Side-chain swaps in a nanobody against GABARAPL2

The starting design was a 124-residue nanobody modelled against gamma-aminobutyric acid receptor-associated protein-like 2 (GABARAPL2), with its three CDR loops spread over a target helix and the neighbouring strands and loops. All structures and binding outcomes here were predicted, and none was measured.

Target sequence: MKWMFKEDHSLEHRCVESAKIRAKYPDRVPVIVEKVSGSQIVDIDKRKYLVPSDITVAQFMWIIRKRIQLPSEKAIFLFVDKTVPQSSLTMGQLYEKEKDEDGFLYVAYSGENTFGF

Starting nanobody: QVQLVESGGGLVQAGDSLRVSCAGSGFTSSIKLVGWFRQAPGKEREFVASIVPDILENYADSVRGRFTISRDNAESMMYLQMNSLKPEDTAVYYCAATTEFSKYFRDPGVYDYWGQGTQVTVSS

Computed backbone of the complex, before any changes:
């Protein structure tokens, strides 16, 4: 997947920024959220988030639904490295497991379930 | 222990703007949700706005487009900017917070910490 955050910011800048965030906000993790290219779901208006380490993936998904004003009957799916993360993990656990080399956790969202493709 | 103190209330004219503030002290880094509620005399406490810091703002329909909730990330301050004030906005405004996330952010019962309130009076 092509990440606009990576296109807009050099690796060096992303590393410096994530390190600053981690040092200043030890109870939060830096997360990038972008729509999967070609998905029909509405675009999100903000990419970079400071997310509390101890909220769950399920809770974070609910927050993203609210931010994009997704109707309750519409599906949303979150992906990290093309895989659906376990909804019971905390965002801190997911971050440590799946963070990018630049120190950000990259989360894609889609209105389509791409399991089993 | 989280303590919340509101300030910035006062008497203003209809159409004016006013900014109320909520100062938090104690262990504020664990706060997941901050809300503003208001209570007019003889009425129940009603939801005004909430914020999941850095992530999500929510508003009651009666204030959407006129009020803005925000946070000073450098300090434990939350703000409610109130524009185009109307006499029906007259109330005591309360700041509330909780360390546990809840999707029921409109329900006063999910908030563990409350300030004492600041009076906002809008005259016609």
């Amino acid at each position: 997947m092509k990440w606009m955050f990576k296109e807009d910011h050099s690796l060096e800048h992303r590393c410096v920024e994530s390190a600053k965030i981690r040092a200043k906000y030890p109870d939060r993790v830096p997360v990038i959220v972008e729509k999967v290219s070609g998905s029909q779901i509405v675009d999100i208006d903000k990419r970079k988030y400071l997310v509390p380490s101890d909220i769950t993936v399920a809770q974070f998904m609910w927050i993203i639904r609210k931010r994009i004003q997704l109707p309750s009957e519409k599906a949303i799916f979150l992906f990290v490295d093309k895989t659906v993360p376990q909804s019971s993990l905390t965002m801190g656990q997911l971050y440590e497991k799946e963070k990018d080399e630049d120190g950000f956790l990259y989360v894609a969202y889609s209105g389509e379930n791409t399991f089993g493709f | 222990q989280v303590q919340l103190v509101e300030s910035g209330g006062g008497l203003v004219q209809a159409g004016d703007s006013l900014r109320v503030s909520c100062a938090g002290s104690g262990f504020t880094s664990s706060i997941k949700l901050v809300g503003w509620f208001r209570q007019a005399p003889g009425k129940e406490r009603e939801f005004v706005a909430s914020i999941v810091p850095d992530i999500l703002e929510n508003y009651a329909d009666s204030v959407r487009g006129r009020f803005t909730i925000s946070r000073d990330n450098a300090e434990s301050m939350m703000y409610l900017q109130m524009n185009s004030l109307k006499p029906e906005d007259t109330a005591v405004y309360y700041c509330a917070a909780t360390t546990e996330f809840s999707k029921y952010f409109r329900d006063p019962g999910v908030y563990d910490y409350w300030g004492q309130g600041t009076q906002v009076t809008v005259s016609s």

Numbering runs sequentially along each chain and follows no antibody scheme. In CDR1, S29 hydrogen-bonded to target D27, and K32 formed a salt bridge with target D54. In CDR2, the binder's own D54 engaged target K46 and L50, while binder I55 and L56 lay against target Y49, V51, I63, K66 and R67. From CDR3, F101, K103 and F105 gathered around W62 on the target helix. Binder R71 and R106 sat near like charges, target R28 and K66 respectively.

1. The first swap was D54→L in the binder. This aspartate had formed a salt bridge with target K46 and hydrogen bonds with K46 and L50. The swap was predicted to be strongly deleterious. No reliable pose emerged, possibly because leucine could not replace the polar links holding the starting loop to the target strand.

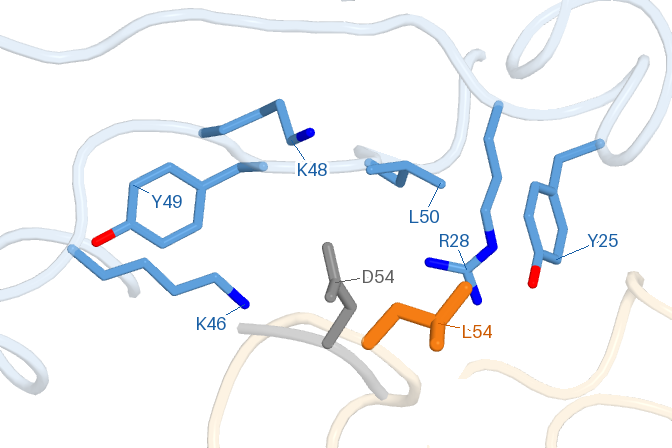
Binder D54→L near target K46, Y49 and L50, with the old side chain gray, the new one orange and target residues blue. These views use one predicted model apiece and draw its polar contacts as dashes; the text follows the consensus of the predictions, so the two can differ.

2. K32→E reversed the charge of the binder lysine that paired with target D54 and rested on target P52 and I55. This was expected to hurt binding badly, and the nanobody could not be placed with confidence. Glutamate probably turned an attraction to target D54 into a repulsion.

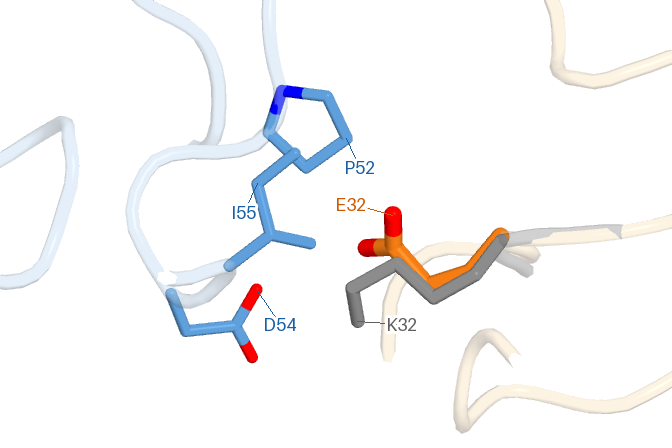
Binder K32→E beside target P52, D54 and I55.

3. This design combined K32→R, at the salt bridge to target D54, with F105→H, where the phenylalanine had touched target W62 and K66. The pair was predicted to impair binding severely and gave no dependable complex. Arginine is bulkier than lysine and histidine more polar than phenylalanine, so either could have contributed.

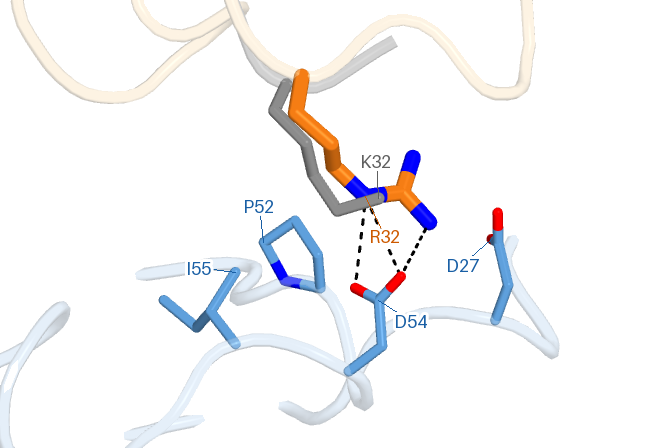
Binder K32→R with target D27, P52, D54 and I55.

4. D54→G removed the binder side chain that reached target K46 and L50. Relative to the start, it was predicted to be highly deleterious, and the pose became uncertain. Taken with the leucine result, this suggested that the starting loop depended on the aspartate's polar contacts.

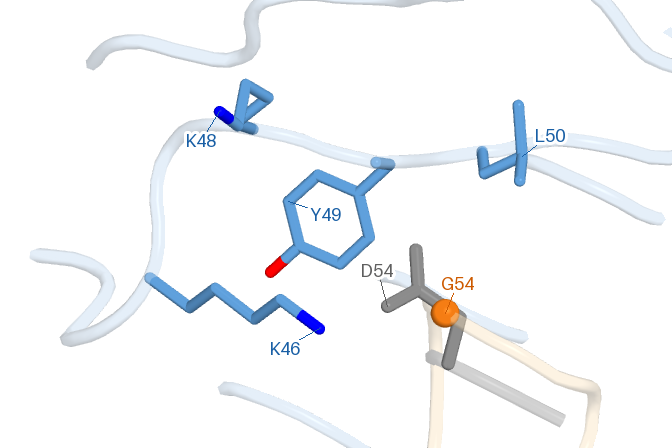
Binder D54→G alongside target K46, K48, Y49 and L50.

5. V52→W and D54→W put two tryptophans into CDR2, replacing a valine that grazed target I63 and the aspartate paired with target K46. Together they were expected to hurt greatly. No convincing pose was found. Losing the aspartate may have been enough, although the large rings could also have crowded the interface.

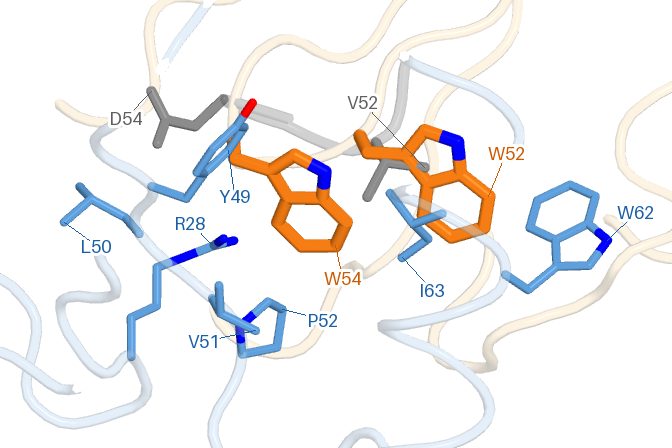
Binder V52→W and D54→W facing target R28, L50, P52 and I63.

6. P53→A replaced a CDR2 proline that only brushed target R28 and L50. The swap was predicted to improve binding, and this became the working design. A53 settled on target P52, binder I55 gained contact with target F60, and binder L56 reached target W62. Binder D54 gave up its bonds to target K46 and L50 for a salt bridge with target R28. Removing the proline's backbone constraint apparently let the loop reseat.

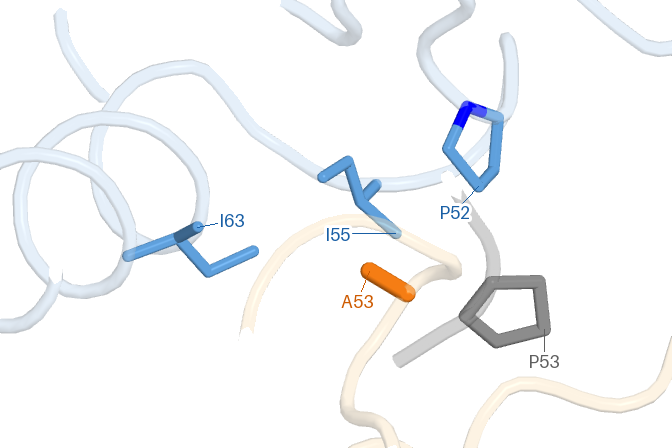
Binder P53→A near target P52, I55 and I63.

7. L56→A shortened the binder leucine lying against target W62, K66 and R67, while F101→Y added a hydroxyl to the ring touching target Q59, W62 and I63. The combination was predicted to be strongly deleterious, with no trustworthy pose. Lost nonpolar surface, a poorly accommodated hydroxyl, or both could explain it.

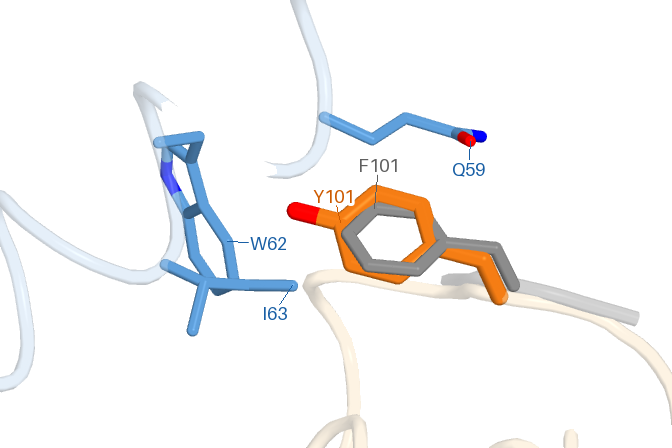
Binder F101→Y against target Q59, W62 and I63.

8. A53→V and D54→G changed the binder alanine on target P52 and the aspartate now paired with target R28. The pair was predicted to be neutral and was not carried forward. V53 touched target P52 and I63, G54 made no lasting contact, and binder I55 lost target F60. The aspartate seemed less important in the reseated loop, though valine's added contact may have offset its loss.

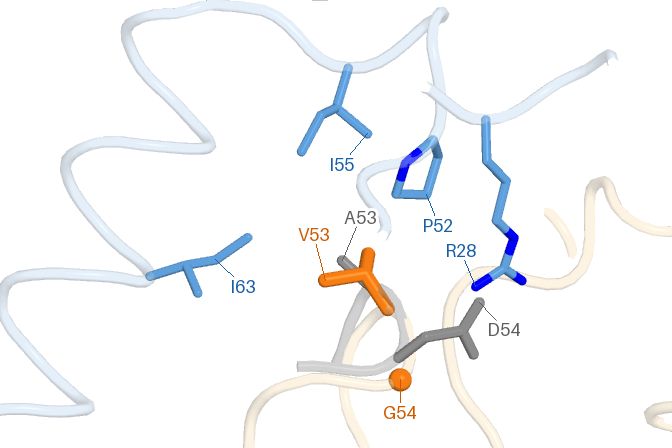
Binder A53→V and D54→G with target R28, P52, I55 and I63.

9. K32→Y replaced the lysine bridging to target D54, and V52→T replaced a valine that now rested on target I63. These swaps were expected to hurt substantially, and no reliable complex was obtained. Tyrosine removed the positive charge and threonine brought a hydroxyl to a nonpolar contact. Both were plausible costs, but they could not be separated.

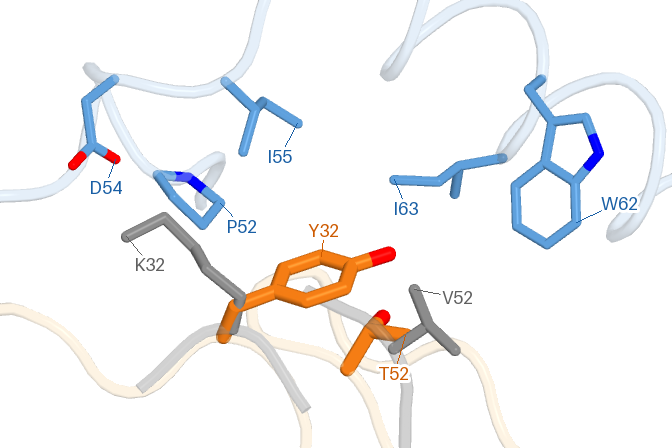
Binder K32→Y and V52→T near target P52, D54, I55 and I63.

10. S29→Y, S30→Y and D54→G were made together. Binder S29 had hydrogen-bonded to target D27 and R28, S30 had no regular partner, and binder D54 had paired with target R28. The set was predicted to be beneficial, and all three swaps joined A53 in the working design. Y30 lay against target D27, R28 and P52, whereas Y29 and G54 made no persistent contact. The new aromatic surface at position 30 may have outweighed the lost polar bonds, but its effect was not isolated.

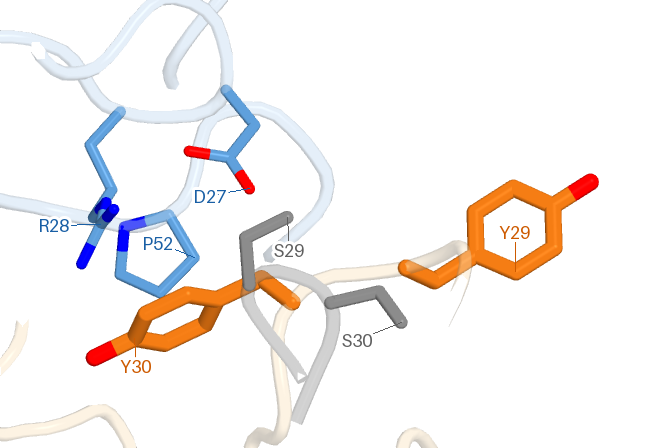
Binder S29→Y and S30→Y beside target D27, R28 and P52.

11. The next design carried Y30→R, I55→T and F105→D. Y30 had covered target D27, R28 and P52, and F105 had touched target W62. Binder I55 had nestled against target Y49, V51 and I63, with a backbone hydrogen bond to target R67. The trio was predicted to impair binding sharply and left the pose unresolved. Each swap put a polar or charged group at a packing contact, and arginine may also have been repelled by target R28.

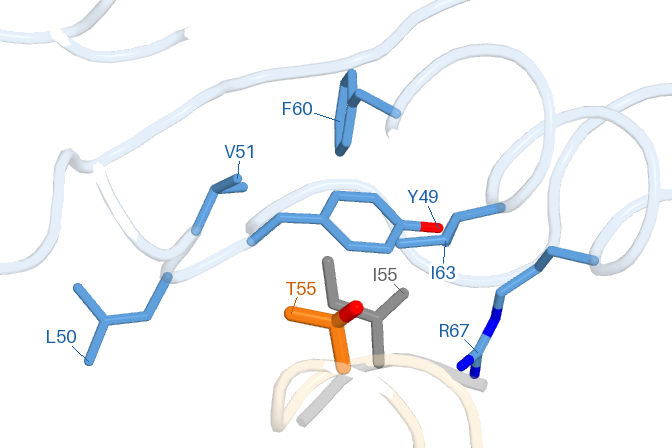
Binder I55→T among target Y49, V51, F60, I63 and R67.

12. Y29→S and Y30→S restored the CDR1 serines, and K32→R altered the lysine on target D54 and I55. Of the tyrosines, only Y30 had held steady contact. The design was predicted to be deleterious, though less drastically than the preceding one. S29 found no partner and S30 merely skimmed target D27, while R32 kept the salt bridge and touched target P52. Loss of the Y30 ring was a likely cause, although a cost from arginine could not be excluded.

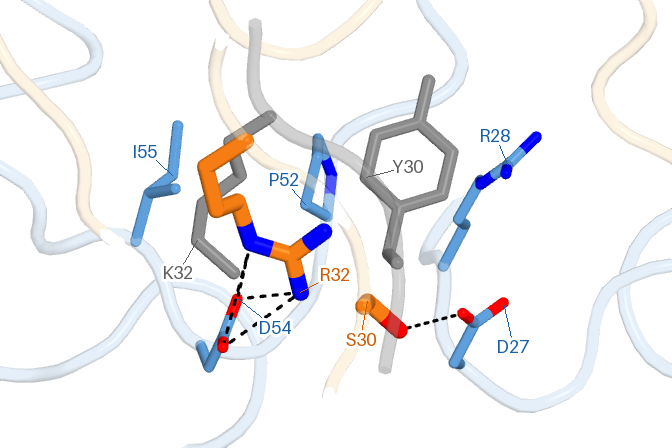
Binder Y30→S and K32→R with target D27, R28, P52 and D54.

13. I31→L changed a CDR1 residue with no consistent target contact, and K103→Y changed a CDR3 lysine lying on target W62. The two were expected to help, and both entered the working design. L31 still lacked a steady partner, and Y103 kept the contact with W62, so the contacts alone did not explain the gain. An aromatic ring may suit tryptophan better than a flexible lysine does, or L31 may have influenced loop shape.

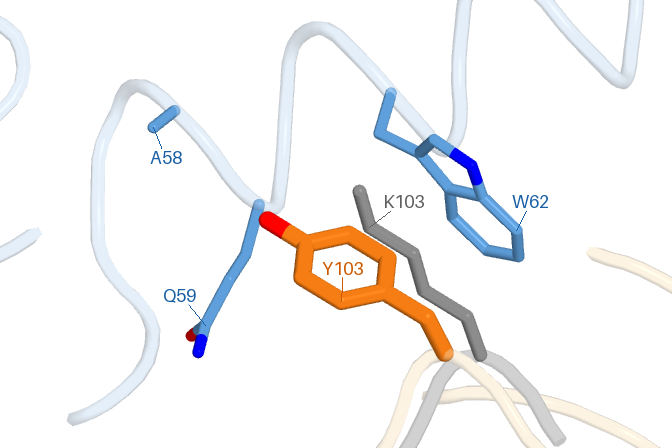
Binder K103→Y next to target A58, Q59 and W62.

14. A53→G removed the binder methyl group resting on target P52. This single swap was predicted to impair binding greatly. G53 made only glancing contact with target L50, P52 and I63, and binder V52 lost its hold on target I63. The methyl probably both filled a small space and steadied a loop that already had glycine at position 54.

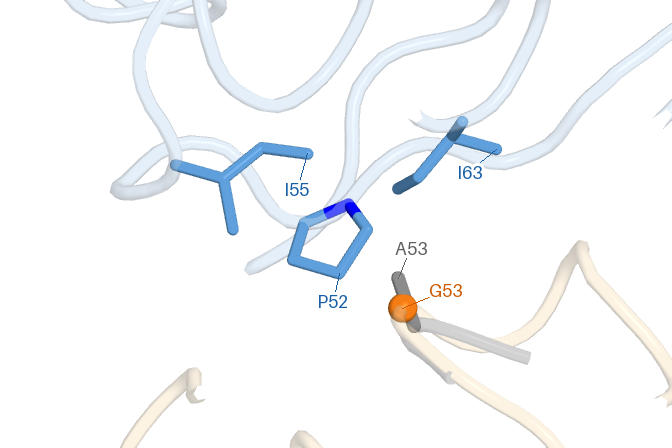
Binder A53→G near target P52, I55 and I63.

15. F101→L exchanged the binder ring on target Q59, W62 and I63 for a smaller aliphatic group. It was predicted to be severely deleterious, and the nanobody had no well-defined placement. Hydrophobicity alone seemed insufficient here, with the helix favoring phenylalanine's broad, flat face.

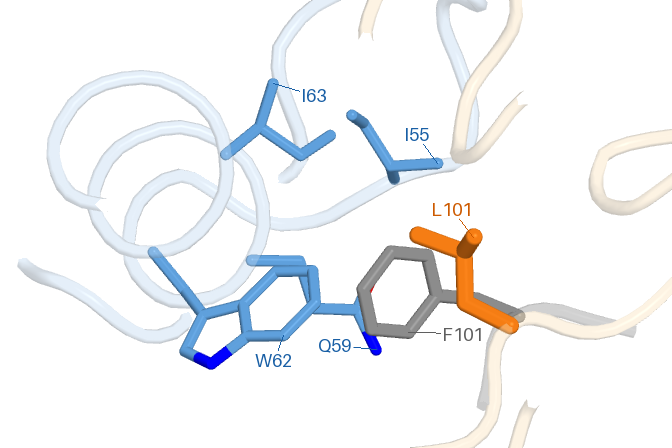
Binder F101→L against target I55, Q59, W62 and I63.

16. V52→E and A53→I changed the binder residues in contact with target I63 and P52, respectively. They were expected to hurt markedly and were not kept. No credible pose remained. Glutamate may have buried a charge against nonpolar surface, and isoleucine may have been too large for its space.

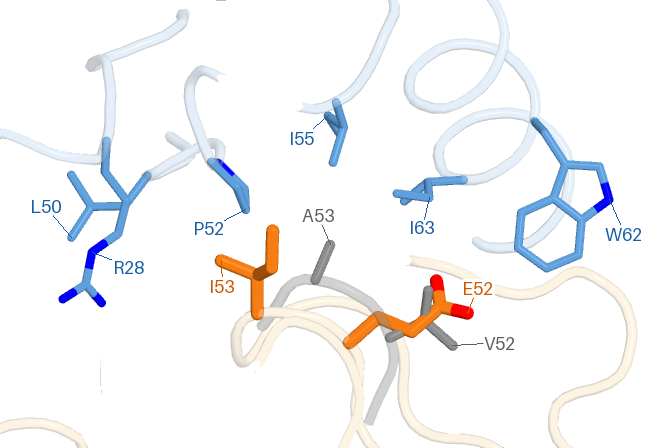
Binder V52→E and A53→I facing target L50, P52, W62 and I63.

The best design overall was design 13, carrying S29→Y, S30→Y, I31→L, P53→A, D54→G and K103→Y. It was predicted to bind far better than the start, and its interface was modelled with confidence.

Final nanobody: QVQLVESGGGLVQAGDSLRVSCAGSGFTYYLKLVGWFRQAPGKEREFVASIVAGILENYADSVRGRFTISRDNAESMMYLQMNSLKPEDTAVYYCAATTEFSYYFRDPGVYDYWGQGTQVTVSS

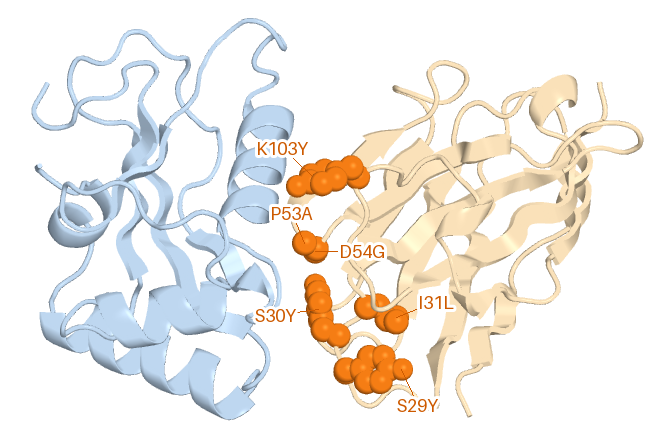
The final complex, with the target pale blue, the binder pale orange and side chains that differ from the start shown as orange spheres.

The predictions favored a mostly nonpolar grip on the target helix around W62 and I63. In CDR3, this meant phenylalanine at 101, with aromatic Y103 and F105 also on target W62. In CDR2, it meant aliphatic side chains: V52 on target I63, binder I55 on target Y49 and I63 with its backbone bond to R67, and L56 along target W62, K66 and R67. Position 53 suited a small nonpolar residue on target P52, with alanine preferred to proline or glycine and valine tolerated alongside G54. In CDR1, the favored arrangement had tyrosine at 30 over target R28 and P52, and lysine at 32 opposite target D54. Framework E75 also paired with target R28, although it lay near the like-charged target D27.

The predictions argued most directly against a negative charge at binder position 32, glycine at 53 and leucine at 101. They also disfavored polar or charged replacements at 52, 55 and 105, though these were tested only in combination with other swaps. Replacing binder D54 was disfavored while P53 was present but tolerated in designs with the reseated loop, so a swap rejected in one pose can be worth revisiting in another.